Substitutions in a minibinder against a macro domain-containing protein

The target was a macro domain-containing protein with this sequence: MCKIKYVTGDLFSAPNQESLAHCVSEDLRMGKGIAVLFKKNFGRVDALKEQKKLTGECAILTHDRRFIYYLITKKKASQKPTYVSLRQSLEAMKCHCLENNVKRISLPRIGCGLDQLEWSKVSQILQDVFKQTDIALTVYSIL

The starting binder was: MKLENPTADEVLEIFEKNPKVFEEVKDVFAQYDDRFLDFDPEKLARLIAKNPVMRKLFLQVIR

The two are predicted to dock like this:
């Protein structure tokens, strides 16, 4: 059964044993939302673009012996993801985690805010995708 | 960074003079809690001044 834990804090201060995840578009513009901070903290946008990932896939950086996952949920930054594209990108992330023995992932409320997905539905998708893994998910909030 | 511990009024002034900055900061916070999408600049500025985590993230957004 997948464990989802909620903490209040700065996502970017998560312990370095925890991989991070967030949603982006295929163009990797990262001009709005929390992706702005991922771009500022981790850079290497050209390396991400060279992976040529499409909607429903996941681009990946290695940073400080953990991974930073860029869930590709829409084609252009101005568009909205779907629950289908989010689930597909989460499945791709899960596969990478299992192959690389990743046990802990920290994330914001992915798909929410400007992306307009409902957290109740996104959290159910997270549970469904990760339910038969030993991967622990930590969702960061600031209130 | 010039503003290490900004007051609510200082943050509000930044938002009023720079509406794009307000929108950028609001968009970041909305991925932690989508209730922030409905905040006006004064309400957001007051929370940033009170909340160390929000203040740290705000400063990271504006540099």
């Amino acid at each position: 059964m997948c464990k989802i834990k909620y903490v209040t804090g700065d996502l970017f201060s998560a312990p370095n044993q925890e991989s991070l995840a967030h949603c982006v578009s295929e163009d990797l513009r990262m001009g709005k939302g929390i992706a702005v901070l991922f771009k500022k903290n981790f850079g290497r946008v050209d390396a991400l673009k060279e992976q040529k990932k499409l909607t429903g896939e996941c681009a990946i950086l290695t940073h400080d012996r953990r991974f930073i996952y860029y869930l590709i949920t829409k084609k252009k930054a101005s568009q909205k993801p779907t629950y289908v594209s989010l689930r597909q990108s989460l499945e791709a992330m899960k596969c990478h985690c299992l192959e690389n023995n990743v046990k802990r992932i920290s994330l914001p409320r992915i798909g929410c805010g400007l992306d307009q997905l409902e957290w109740s539905k996104v959290s159910q998708i997270l549970q469904d995708v990760f339910k038969q893994t030993d991967i622990a998910l930590t969702v960061y909030s600031i209130l | 960074m010039k503003l290490e511990n900004p007051t609510a009024d200082e943050v509000l002034e930044i938002f009023e003079k720079n509406p794009k900055v307000f929108e950028e900061v609001k968009d970041v916070f909305a991925q932690y809690d989508d209730r922030f999408l409905d905040f006006d600049p004064e309400k957001l500025a007051r929370l940033i001044a009170k909340n160390p985590v929000m203040r740290k993230l705000f400063l990271q957004v504006i540099r």

All structures and outcomes described here were predicted by computation, and none was measured.

The first variant carried V53I, in binder helix 5, where valine lay against target G9, D10 and I142. It was predicted to be a better binder than the starting design and became the incumbent, the design on which further substitutions were made. Isoleucine kept those contacts and also reached target T8, so its extra carbon probably extended the packing.

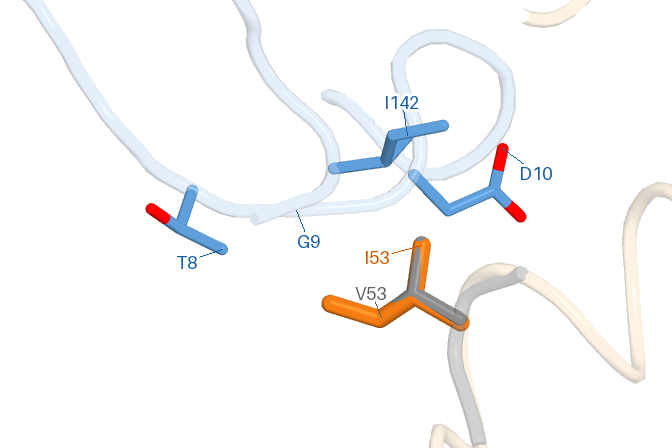
V53I beside target T8, G9, D10 and I142, with the old side chain gray, the new one orange and target residues blue. The close-ups each come from a single predicted structure, whose polar contacts are dashed; the discussion ignores those that don't recur across predictions.

D27E lengthened an aspartate in binder helix 2 that rested on target L114. Relative to the incumbent, it gave an equivalent binder in the prediction, and D27 stayed. Glutamate still touched L114, suggesting that either acidic side chain could supply this contact.

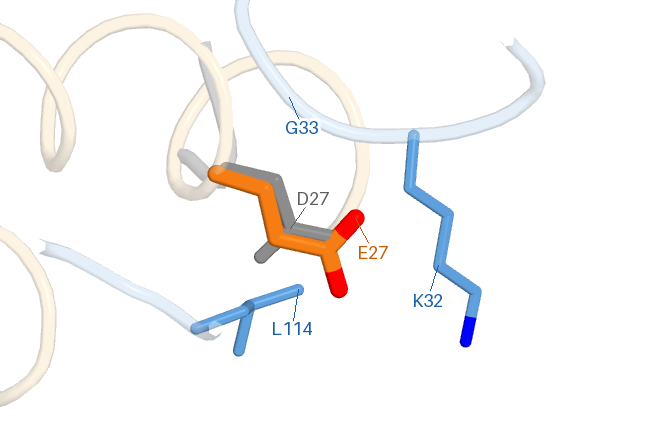
D27E with target K32, G33 and L114.

The next variant combined A30V, Q31K and K56E. Binder A30 grazed target C112 and G113, while Q31 touched target I34 and hydrogen bonded to the backbones of R109 and C112. Binder K56 formed a salt bridge with target D10 and a hydrogen bond with S13. With these substitutions, the complex was expected to be far less stable, and they were dropped. The binder could not be placed reliably. Glutamate may have repelled target D10, but no single substitution could be blamed.

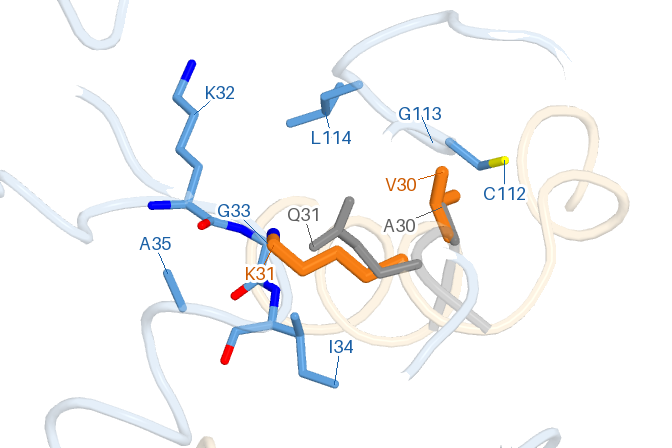
Q31K and A30V laid onto the earlier design's pose, near target G33, I34, C112 and G113.

Q60M replaced a glutamine in binder helix 5 whose backbone hydrogen bonded to target K40. The predicted outcome was a gain of affinity, and M60 was carried forward. Methionine retained the backbone bond and added contact with target F12, where a flexible, nonpolar side chain plausibly suited the aromatic ring better than an amide did.

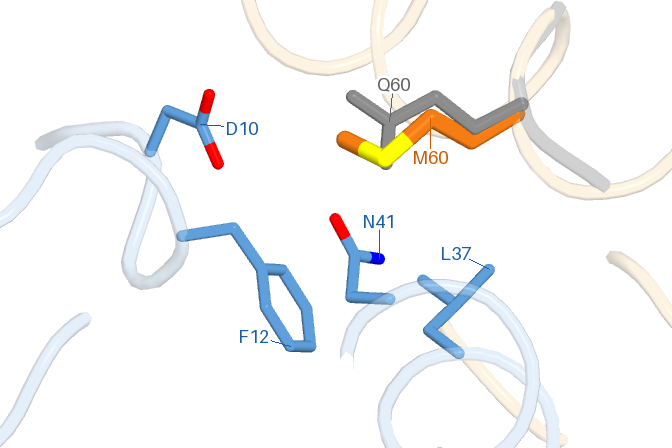
Q60M with target D10, F12, L37 and N41.

V28L altered a valine in binder helix 2 that sat against target G33, I34 and L37. Modelled binding deteriorated versus the incumbent, so valine stayed. Leucine met the same residues, but binder V61 lost contact with target L37. The longer side chain may have nudged its neighbors without finding any new partner.

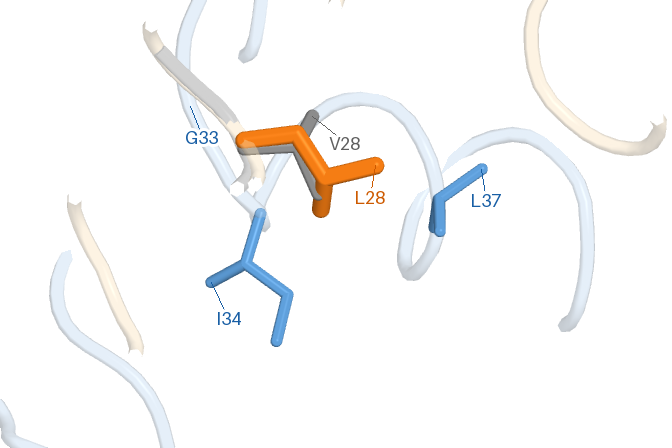
V28L with target G33, I34 and L37.

M54F changed a methionine in binder helix 5 that leaned on target I142. With it in place, the binder was predicted to underperform the incumbent by a wide margin, and it was discarded. Phenylalanine still touched I142, but binder N51 lost its hydrogen bond to that residue's backbone. A rigid ring probably fitted less readily than methionine, despite new hydrogen bonds elsewhere.

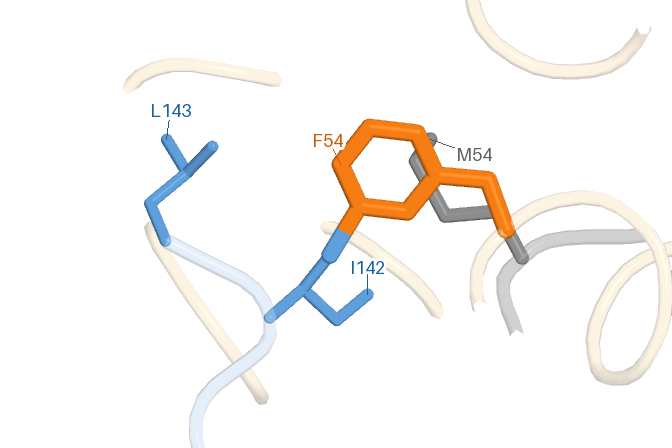
M54F with target I142 and L143.

F29V, D34F and R35I came together. Binder F29 contacted target I142, while in helix 3, binder D34 hydrogen bonded to the backbone of target G113 and binder R35 had no lasting partner. This variant was computed to be a far worse binder and was set aside. V29 still reached I142, but F34 only brushed G113, I35 skimmed target L143, and binder N51 lost its bond to I142. The missing hydrogen bonds may have contributed, though the substitutions' effects could not be separated.

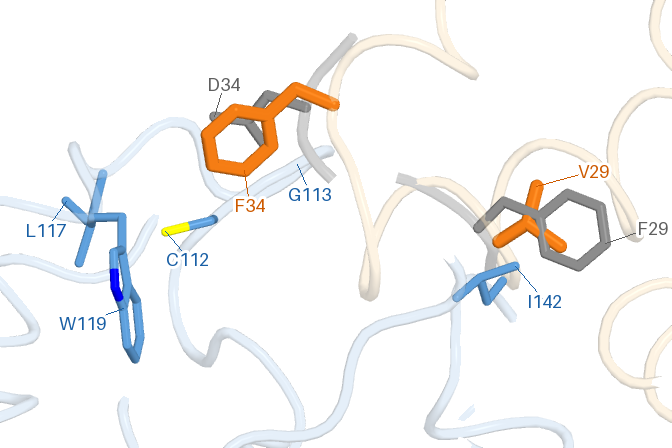
D34F and F29V with target C112, G113, L117, W119 and I142.

A30N enlarged the alanine in binder helix 2 that lightly touched target C112 and G113. Relative to the incumbent, it made for a much poorer predicted binder, and alanine remained. Asparagine merely grazed G113, while binder V28 lost target I34 and binder L37 lost target G113. These shifts did not clearly explain so large an effect, although asparagine generally favors helices less than alanine does.

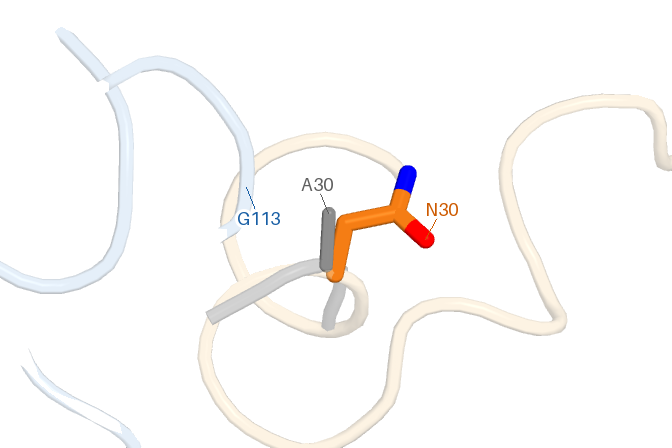
A30N with target G113.

D34Y replaced the binder aspartate that hydrogen bonded to the backbone of target G113. The resulting complex was expected to be much less stable, so D34 was kept. Tyrosine made only glancing contact with G113, and the backbone-to-backbone bond between binder Q31 and target R109 disappeared. As with phenylalanine earlier, an aromatic ring apparently could not stand in for a small hydrogen bond acceptor.

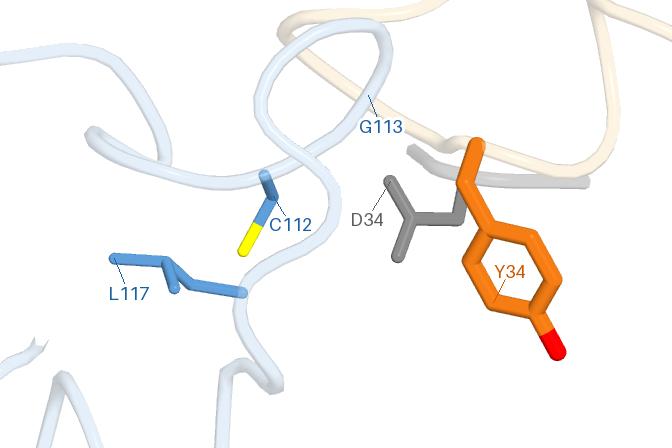
D34Y with target C112, G113 and L117.

K56H exchanged the lysine in binder helix 5 that paired with target D10 and hydrogen bonded to S13. The prediction was a loss of affinity, and lysine stayed. Histidine touched and hydrogen bonded to D10, but the salt bridge and the S13 bond were gone, probably because histidine is shorter and mostly uncharged.

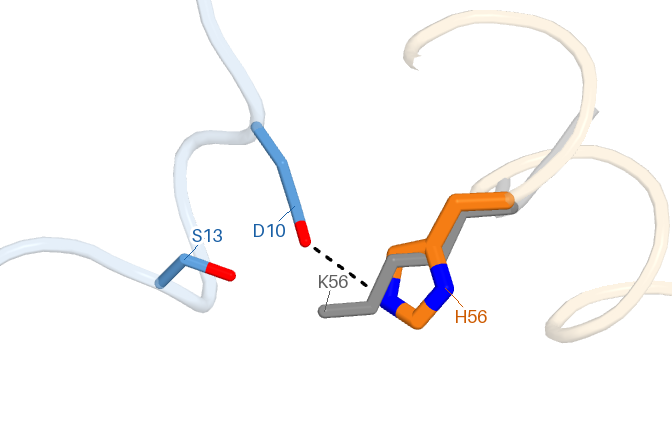
K56H with target D10 and S13.

Y32H changed a tyrosine in binder helix 2 nestled among target I34, P108, Y140, S141 and I142. Computed binding weakened versus the incumbent, which stayed in place. Histidine lost P108 and Y140, and binder V28 came away from target G33 and I34. The smaller, more polar ring likely filled this largely nonpolar site less completely.

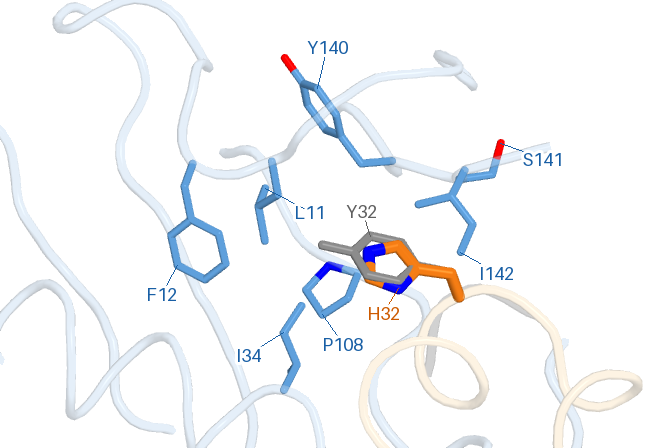
Y32H with target I34, P108, Y140, S141 and I142.

Another variant joined R35V, I53N and K56R. Binder R35 had no steady contact, I53 lay against target T8, G9, D10 and I142, and K56 engaged target D10 and S13. It was predicted to fall far short of the incumbent and was not kept. V35 remained unengaged, N53 lost T8 and D10, and R56 kept the salt bridge but lost S13. Binder N51 also lost its bond to target I142. A looser fit around helix 5 was a plausible shared cause.

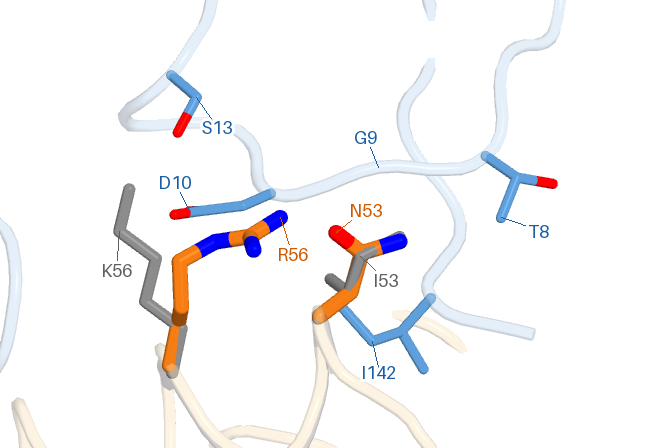
I53N and K56R with target T8, G9, D10, S13 and I142.

K2R, F29Y and Q31S were made together. Binder K2 sat in a loop without steady target contact, and F29 rested on target I142. Binder Q31 touched target I34, hydrogen bonded to its backbone, and shared a backbone-to-backbone bond with target R109. This variant was predicted to be a better binder, and all three substitutions entered the incumbent. The new residues had the same contacts as the old, leaving the gain unexplained. Serine may have held its bond with less loss of flexibility, but no substitution was tested alone.

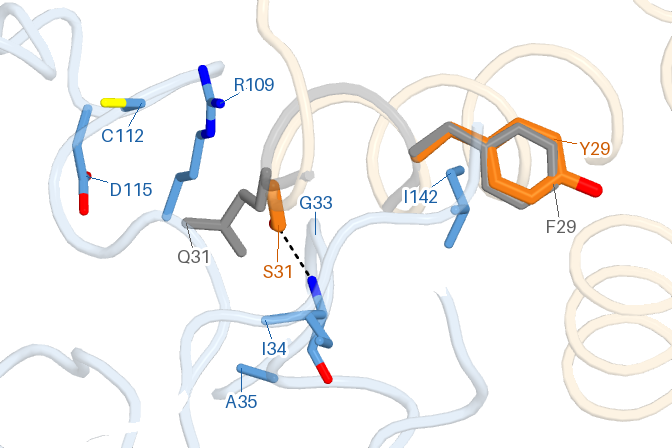
Q31S and F29Y with target I34, R109, C112 and I142.

V28W replaced the binder valine that now contacted target G33 and L37. Relative to the incumbent, it produced a far poorer binder in the model and was rejected. No dependable binding arrangement emerged. Taken with the leucine result, this suggested little room for anything larger than valine.

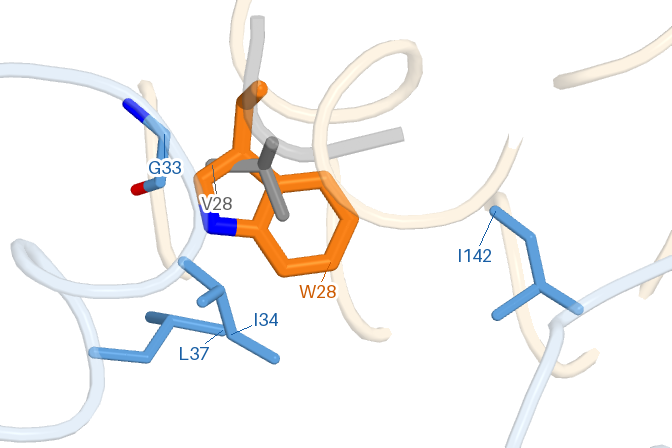
V28W with target G33, I34, L37 and I142.

K56Y returned to the binder lysine that engaged target D10 and S13. With tyrosine there, the complex was expected to be less stable, and K56 was retained. The ring lay against D10 without the salt bridge or the S13 bond, while binder Y32 lost target P108 and binder M60 lost target F12. As with histidine, touching D10 seemed an inadequate substitute for lysine's polar interactions.

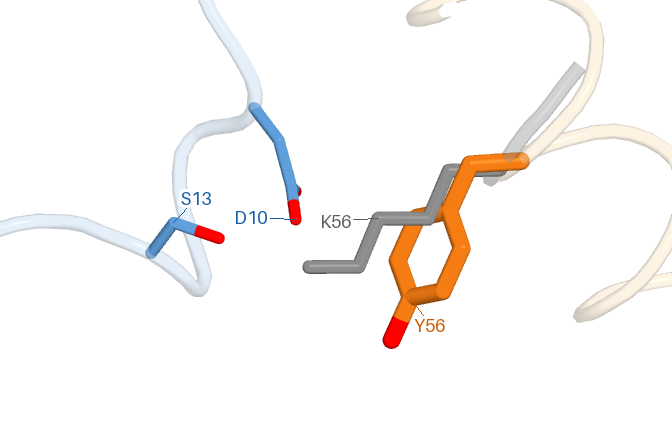
K56Y with target D10 and S13.

D27N, L37V and L57R formed the next variant. Binder D27 touched target L114, binder L37 touched target G113, and binder L57 skirted target D10, F12, L37 and I142. The predicted outcome was a large loss of affinity, and the incumbent stood. The binder's position was too uncertain to assign contacts. Arginine may have brought charge into mostly nonpolar surroundings, though either other substitution could have contributed.

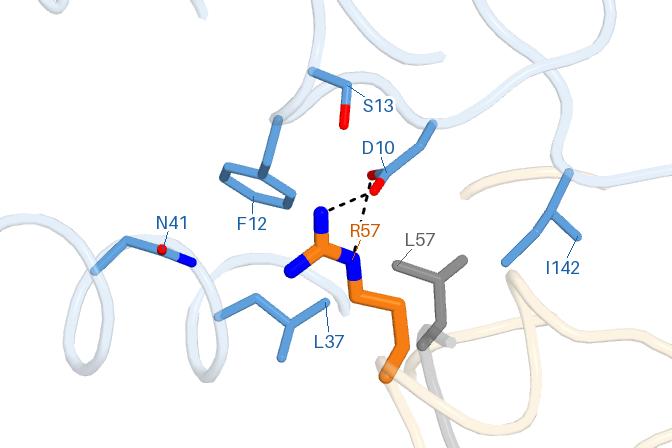
L57R with target D10, F12, L37 and I142.

S31L changed the serine in binder helix 2 that touched target I34 and hydrogen bonded to the backbones of I34 and R109. Modelled binding deteriorated sharply versus the incumbent, so serine stayed. Leucine contacted target I34, P108, R109 and C112 but made neither hydrogen bond, and binder L37 lost target G113. Broader packing apparently could not replace the bonds that both glutamine and serine had supported.

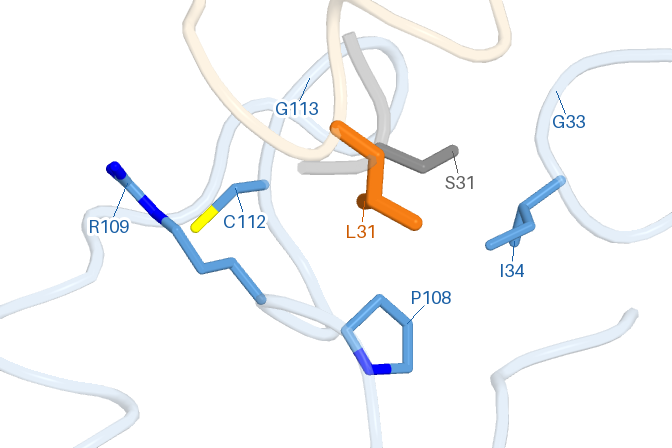
S31L with target I34, P108, R109 and C112.

The best design overall carried K2R, F29Y, Q31S, V53I and Q60M. It was predicted to bind far better than the start, with a confidently modelled interface. Its sequence was: MRLENPTADEVLEIFEKNPKVFEEVKDVYASYDDRFLDFDPEKLARLIAKNPIMRKLFLMVIR

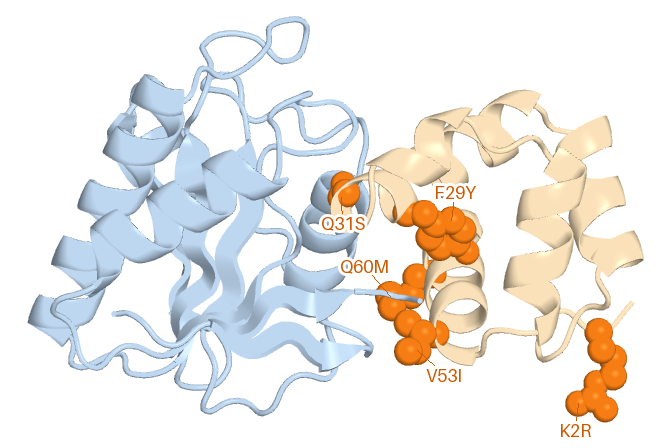
The final complex, with the target pale blue, the binder pale orange and side chains that differ from the start as orange spheres.

For this target, the predictions favored closely fitted nonpolar side chains alongside a few polar anchors. Binder helix 2 did best with a compact valine at 28, alanine at 30 and tyrosine at 32, which spanned target I34, P108 and Y140 to I142. Binder Y29, F36, I53 and a flexible M54 gathered around target I142, with I53 extending to target T8, while binder M60 covered target F12 and L37.

The favored anchors were a neutral hydrogen-bonding residue at binder 31, aspartate at 34 facing the backbone of target G113, and lysine at 56 reaching both target D10 and S13. Binder N51, never itself changed, held the backbone of target I142. The predictions argued against extra bulk at binder 28 or 30, a rigid ring at 54, a smaller ring at 32, and trading the polar anchors for hydrophobic or aromatic side chains.